# Design review: an antibody Fv against a bacterial 8-oxo-dGTP diphosphatase

The target is 8-oxo-dGTP diphosphatase from Spirochaetaceae, possibly only one domain of it. Enzymes of this type break down an oxidised nucleotide before it can be built into DNA.

Target sequence: MPKSVAGIIKKDQKFLLGKRKPGGSIGGKWEFPGGKVESKESLEDALKREFLEELDVEIEVNKFIVMKDFSTNGHKFKLYAFYIDLKSDNIKYNEHDKFDYFTIDEIKKLGDNFADSDKLLLEHL

Starting antibody, heavy-chain and light-chain variable domains: VH: DVQLQQSGAELVRPGASVKLSCKASGYKFNFRHLHWVKQTPVHGLEWIGAIYQFSGDTAYSQKFKGKATKTADKSSSTAYMELRSLTSEDSAVYYCTIFDLEIDAFVYWGQGTLVTVSS VL: DIVMTQSPKSMSMSVGERVTLSCKASENIDWDVSWYQQKPEQSPKLLIYGADTRATGVPDRFTGSGSATDFTLTLSSVQAEDLADYYCGQDFDSGLTFGAGTKLELK

Co-folded model of the target and the binder:
Amino acid sequence: MPKSVAGIIKKDQKFLLGKRKPGGSIGGKWEFPGGKVESKESLEDALKREFLEELDVEIEVNKFIVMKDFSTNGHKFKLYAFYIDLKSDNIKYNEHDKFDYFTIDEIKKLGDNFADSDKLLLEHL
Amino acid sequence: DVQLQQSGAELVRPGASVKLSCKASGYKFNFRHLHWVKQTPVHGLEWIGAIYQFSGDTAYSQKFKGKATKTADKSSSTAYMELRSLTSEDSAVYYCTIFDLEIDAFVYWGQGTLVTVSS
Amino acid sequence: DIVMTQSPKSMSMSVGERVTLSCKASENIDWDVSWYQQKPEQSPKLLIYGADTRATGVPDRFTGSGSATDFTLTLSSVQAEDLADYYCGQDFDSGLTFGAGTKLELK
């Protein structure tokens, strides 16, 4: 089963989301940053790699939150969520148009503009 | 060195409830979480559900939803499972076990708790 | 749910014989199979994970193989201490399931 990781950054009851650049299956949607786990890669290393690639930032991986199965149109994967901290405020926008902090209620109001798999994480935050 | 110590055997009447415990030692928070498994001669091993220790969330097999009302952890070292409305079909050995997320397997098992439901 | 079908249900073997146990999944589960050994009056013990990887301390006479729907556990030379029930289990999705087991008896 393919695996994906999501990095959850919480600040004052708000959560960091990134809006994906246009294109692909989640283009233009808001998400918790992360990505696919590569062959022979640990979950922690995948998170560190994805944040370096997408935000050009180092992170500290803190606590495992939950694993959720996701399936849509024959695509199945396991989503693993972790609380993390950014080691720097100076982030890059390599794969996202913008980043912002949202409360849970604000995330819910995004509706179809929020990544479908990440909706499974909200009740655990 | 992980060890799982389960509560002792239970003899209960139909319709009652029972609360089983599992105390973990040497268990670390990352990449591992606690599950419950039922064993009978007829069905073998059956997965009941999991508790995600940090979030406190639970997952249940559809078969055991409502029967095992929750998998609960009252402390970081002890997990609990309550079985409700007991019938003879609930007579079994119940294991707590640790699923390791890095290898995707049940690595550590408790000694099992025998539950006997008799009229 | 994904049904895991084990065969045979039981077998009697002599020490030194080669044994092959079968586990078939009701749908493609990639290589997301683990094998467990349960000796009489003991808890299950992990033998194989990821279809073919031996857990720490498992003798190399135990070999796991297969993918997709067909999986096997092979003992190259059965020992007296291998008297046990053997279970396969899948973790492909969140609805974890096990086979009904194979009982290995020694003559």

Residues are numbered sequentially along each chain shown. Structures and outcomes alike are computed; no binding measurement supports any of them.

The site mixes greasy and charged surface. Target strands present F64, V66, Y80, F82 and Y83, with lysines K3, K63, K76 and K78 around them. E44 and D69 add negative charge, and M1 lies at the start of the chain.

In the starting model, the heavy chain covers the aromatic patch: Y52 on F64 and V66, F54 on K63 and Y83, and L101 on F64 and Y80. S55 hydrogen-bonds to the backbone of I65, D57 contacts H124, and D104 pairs with K3. The light chain works around M1, K76, K78 and D69, mainly through D30, D32 and residues 91 to 94.

Each candidate below was made from the template, meaning the best design so far, and compared with it.

## 1. Light-chain F92I

This change, in CDR-L3, brought a predicted loss, and the template stayed as it was. F92 had rested against target M1 and K76. With I92, the model no longer placed the residue reliably against the target. Isoleucine has no aromatic ring and a smaller face, which may be why it held this spot less well.

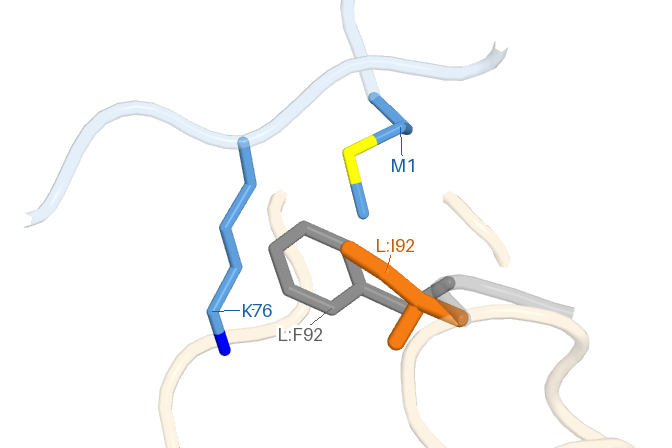
Light-chain F92I near target M1 and K76, with the old side chain in gray, the new one in orange and the target's residues in blue. Here and below, any dashes link polar atoms that lie close in one sampled model; some don't hold up in repeat predictions, and the text doesn't count them.

## 2. Heavy-chain Y52H

The change in CDR-H2 is predicted to be damaging, so the template was kept. Y52 had lain against F64 and V66 in the greasy part of the site. H52 had no dependable placement there. Histidine is smaller and more polar than tyrosine, probably a poorer match for these two nonpolar residues.

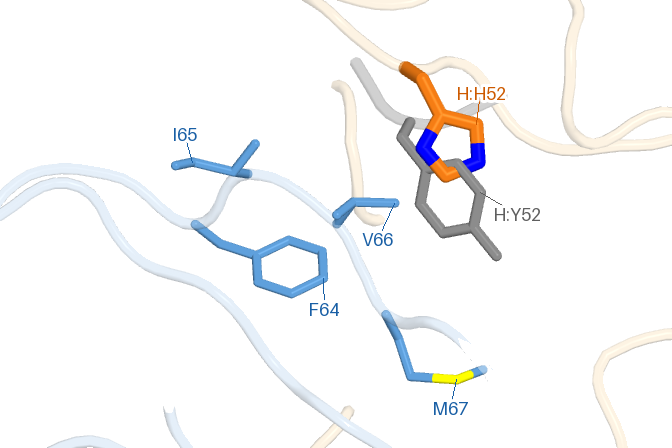
Heavy-chain Y52H near target F64, I65, V66 and M67.

## 3. Heavy-chain E102D

This CDR-H3 change is predicted to be beneficial, and D102 entered the template. E102 had made only marginal contact with S42 and L43. D102 packed against S42, and its side chain hydrogen-bonded to the backbone of L43. The negative charge is unchanged, so the shorter side chain probably suits this loop better. Heavy-chain N30 and F31 also gained contacts, with K63 and V61, while light-chain D30 lost its hydrogen bond to M1.

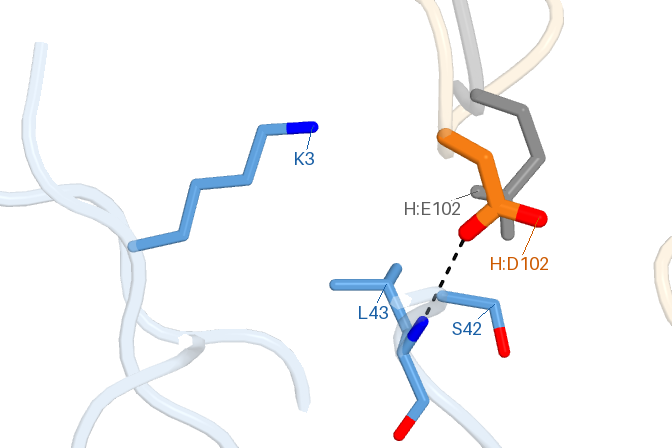
Heavy-chain E102D near target K3, S42 and L43.

## 4. Light-chain D91Y

The change, in CDR-L3, is predicted to be neutral, and the template did not move. D91 had touched K78 in two ways: a hydrogen bond from its own backbone and a salt bridge from its side chain. Y91 kept the first and, being uncharged, lost the second. The salt bridge therefore seems to have added little overall.

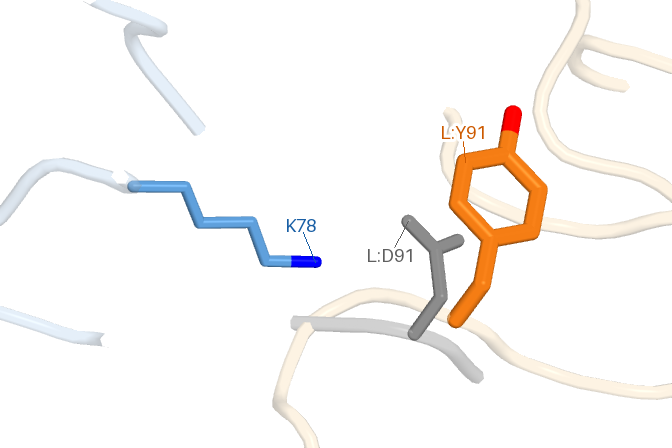
Light-chain D91Y near target K78.

## 5. Heavy-chain S55Y with light-chain D30T/F92M/D93L

Together these four changes gave a predicted loss, and none was carried forward. The antibody also settled differently on the target. Y55 packed on N62 and K63 but gave up the S55 hydrogen bond to the backbone of I65. M92 moved from M1 to D69, L93 leaned on K68, and T30 made only slight contact with K76. Heavy-chain D57, itself unchanged, lost H124. The new contacts apparently did not repay the old ones, though no single change can be blamed.

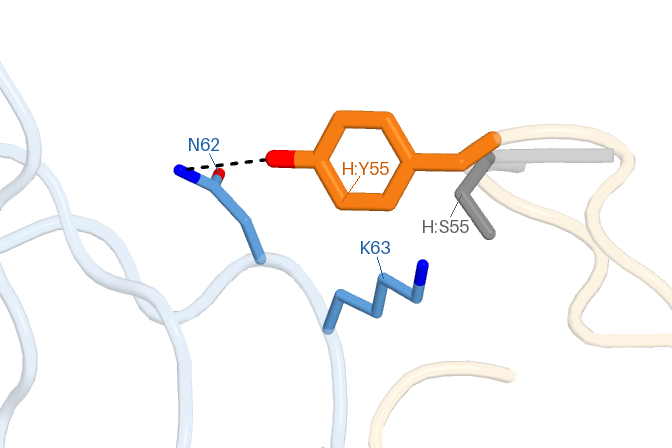
Heavy-chain S55Y near target N62 and K63.

## 6. Light-chain D91T/F92Y

By the model, this pair in CDR-L3 is more likely to bind, and both changes joined the template. T91 kept the backbone hydrogen bond to K78 without the salt bridge, much as Y91 had. Y92 still packed on M1, so the aromatic ring was preserved. Light-chain D30 regained its hydrogen bond to the backbone of M1, while heavy-chain N30 and F31 lost some packing. The contacts do not show how the gain divides between the two changes.

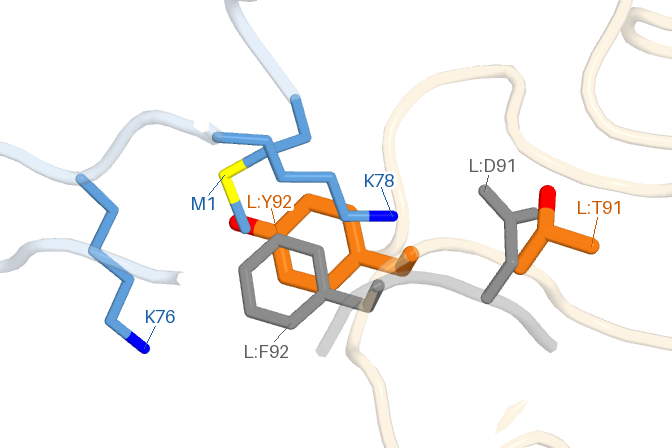
Light-chain F92Y and D91T near target M1, K76 and K78.

## 7. Heavy-chain R32I/L101I with light-chain D32Y/Y92I

The model expected a large loss from this set, and the template stood. The contacts only partly account for it. I32 lost the packing of R32 on F64, but I101 kept every contact of L101 and added F82. Y32 kept the hydrogen bond to the backbone of M1, and I92 still touched M1. Y92I again removed an aromatic ring from light-chain position 92, a possible contributor that this combination cannot isolate.

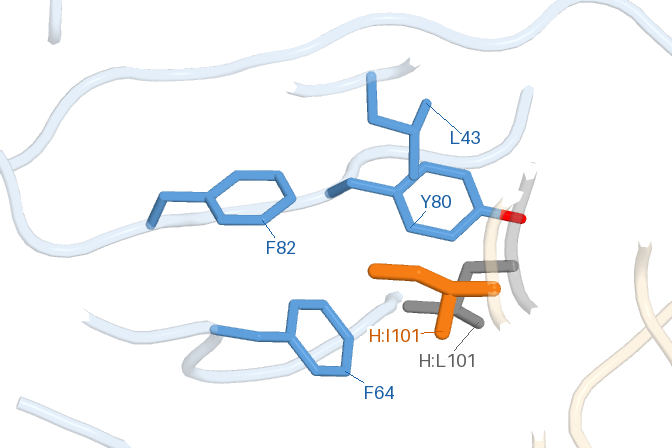
Heavy-chain L101I near target L43, F64, Y80 and F82.

## 8. Heavy-chain R32Y/F54Y

This pair is predicted to be tolerated, with no real gain or loss, and the template was unchanged. Y54 packed on K63 and Y83 just as F54 had, which fits its similar aromatic ring. Y32, in CDR-H1, lost the contact of R32 with F64. That contact therefore looks dispensable, at least alongside F54Y.

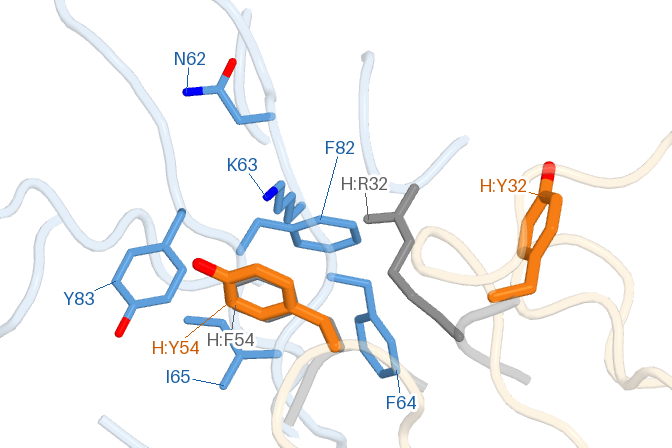
Heavy-chain F54Y and R32Y near target N62, K63, F64, I65, F82 and Y83.

## 9. Heavy-chain R32I/Y52P/S55D/D102Y

These four changes are predicted to be strongly deleterious together, and the template was retained. Before them, R32 and Y52 packed on F64, S55 bonded to the backbone of I65, and D102 held S42 and L43. Afterwards, none of the four positions had a trustworthy placement. Y52P removed the aromatic ring facing F64, a plausible part of the damage, but the shares cannot be separated.

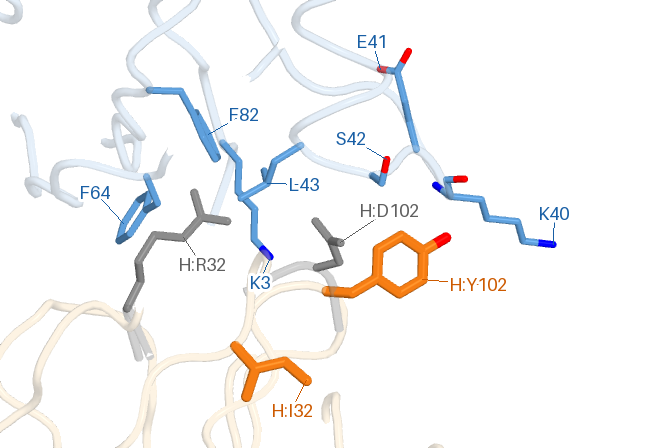
Heavy-chain D102Y and R32I near target K3, K40, E41, S42, L43, F64 and F82.

## 10. Heavy-chain Y52W

On its own, this change is predicted to be neutral, and Y52 remained in the template. Both Y52 and W52 packed on F64. Tryptophan is also large and aromatic, which probably explains why it could stand in for tyrosine where histidine could not.

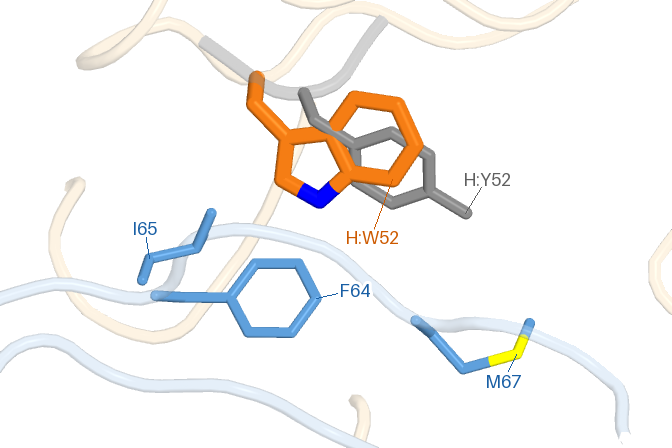
Heavy-chain Y52W near target F64, I65 and M67.

## 11. Heavy-chain H33V

This single change in CDR-H1 is predicted to be advantageous, and V33 entered the template. Both H33 and V33 packed on F64, so the partner did not change. Valine is nonpolar, however, and likely sits more comfortably than histidine against a phenylalanine. Nearby heavy-chain F31 also gained packing on E44 and F82.

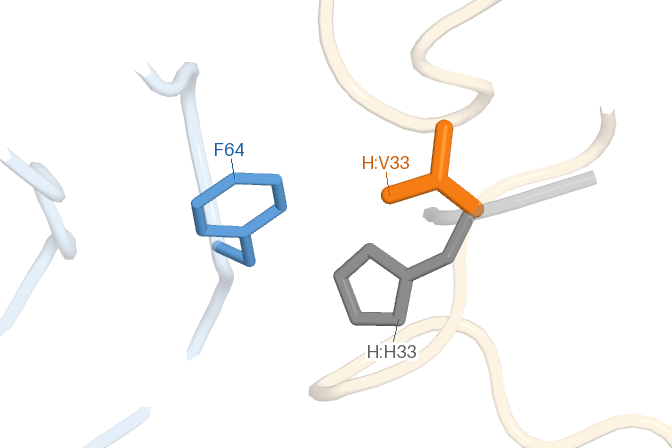
Heavy-chain H33V near target F64.

## 12. Heavy-chain F54W/D104F

The pair is less likely to bind, by the model, and the template was kept. W54 held the same partners as F54, K63 and Y83. F104 exchanged the salt bridge with K3 for packing on K3, L43 and Y80. Around it in CDR-H3, L101 lost its backbone hydrogen bond to K3, and D102 lost its bond to L43 and came close to the like-charged E44. This disturbance may underlie the loss, but the two changes were not tested apart.

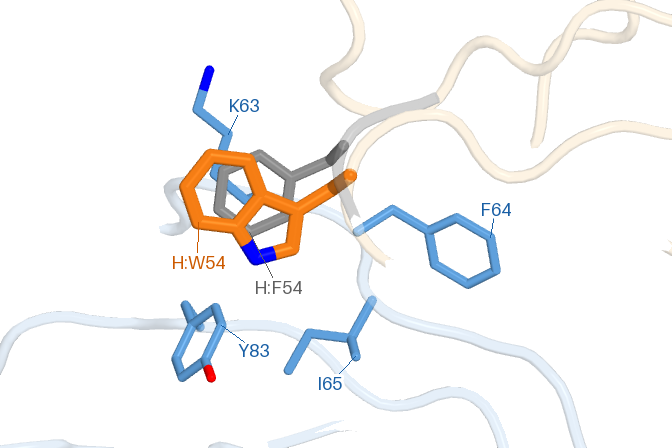
Heavy-chain F54W near target K63, F64, I65 and Y83.

## 13. Heavy-chain D57S/I103L with light-chain A55Y/G95P

As a group, these changes gave a predicted gain, and all four joined the template. S57 kept both the hydrogen bond and the packing on H124. Positions 103, 55 and 95 had no lasting target contact before or after. Elsewhere, D104 lost its salt bridge with K3, while light-chain D93 gained one with K76 despite lying near the like-charged D69. The contacts do not reveal which change helped.

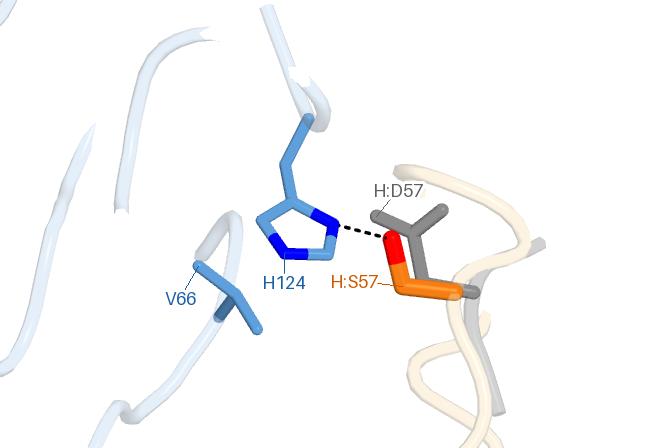
Heavy-chain D57S near target V66 and H124.

## 14. Heavy-chain F31V with light-chain W31T

The two changes are predicted to be neutral together, and neither was adopted. V31, in CDR-H1, kept the packing on F82 but lost E44, as might be expected of a smaller side chain. Light-chain position 31 had no stable target contact with either residue. Neither the E44 contact nor the light-chain tryptophan seems essential.

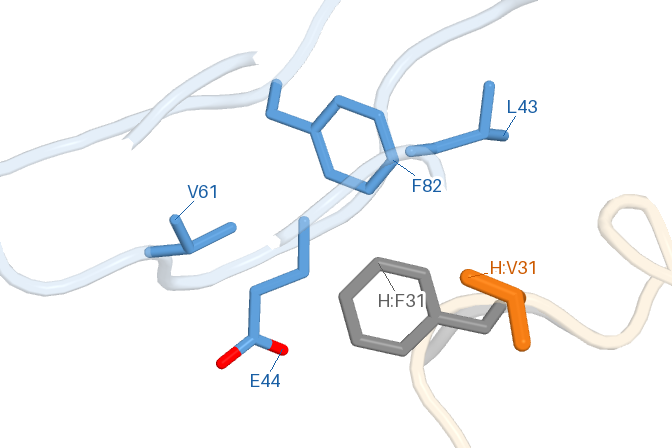
Heavy-chain F31V near target L43, E44, V61 and F82.

## The resulting design

The best design is the template left by candidate 13. It carries heavy-chain H33V, D57S, E102D and I103L, and light-chain A55Y, D91T, F92Y and G95P. The model ranks it far ahead of the starting antibody and is confident of its interface.

Final antibody, heavy-chain and light-chain variable domains: VH: DVQLQQSGAELVRPGASVKLSCKASGYKFNFRVLHWVKQTPVHGLEWIGAIYQFSGSTAYSQKFKGKATKTADKSSSTAYMELRSLTSEDSAVYYCTIFDLDLDAFVYWGQGTLVTVSS VL: DIVMTQSPKSMSMSVGERVTLSCKASENIDWDVSWYQQKPEQSPKLLIYGADTRYTGVPDRFTGSGSATDFTLTLSSVQAEDLADYYCGQTYDSPLTFGAGTKLELK

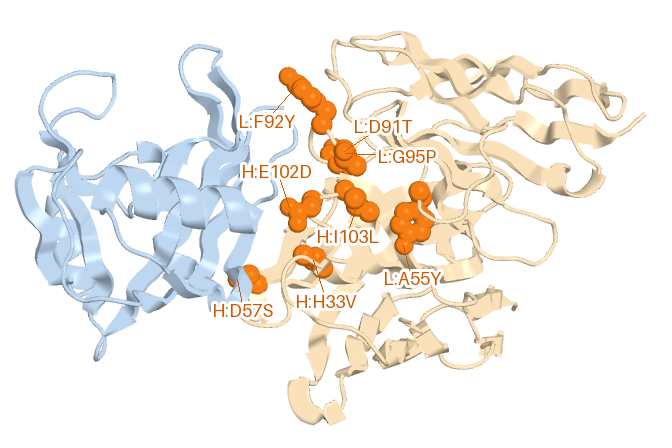
The whole final complex, with the target in pale blue, the binder in pale orange and the side chains that differ from the start as orange spheres.

## What this target wants from a binder

The predictions favor a greasy, aromatic heavy-chain centre. Position 52 should carry a large aromatic residue against F64: tyrosine and tryptophan scored alike, histidine lost, and proline appeared in a failed group. Position 33 favors nonpolar valine over histidine. Position 54 accepts phenylalanine or tyrosine on K63 and Y83; tryptophan is unresolved, having been tried only beside D104F.

Around that centre, small polar groups appear to serve best. Keep S55, which bonds to the backbone of I65; tyrosine and aspartate there appeared only in losing groups. Aspartate at 102 suits S42 and L43 better than glutamate. Serine at 57 can hold H124.

On the light chain, keep an aromatic residue at 92 beside M1, since isoleucine lost alone and again in a group. Position 91 needs its backbone bond to K78 more than an acidic side chain. D30 and D32 reach the backbone of M1 and are reasonable to keep, though neither was tested alone.

Avoid trading these contacts for bulk or charge without checking the neighbours. A lost salt bridge was not decisive by itself: the one from D104 to K3 was absent from both a losing candidate and the final design.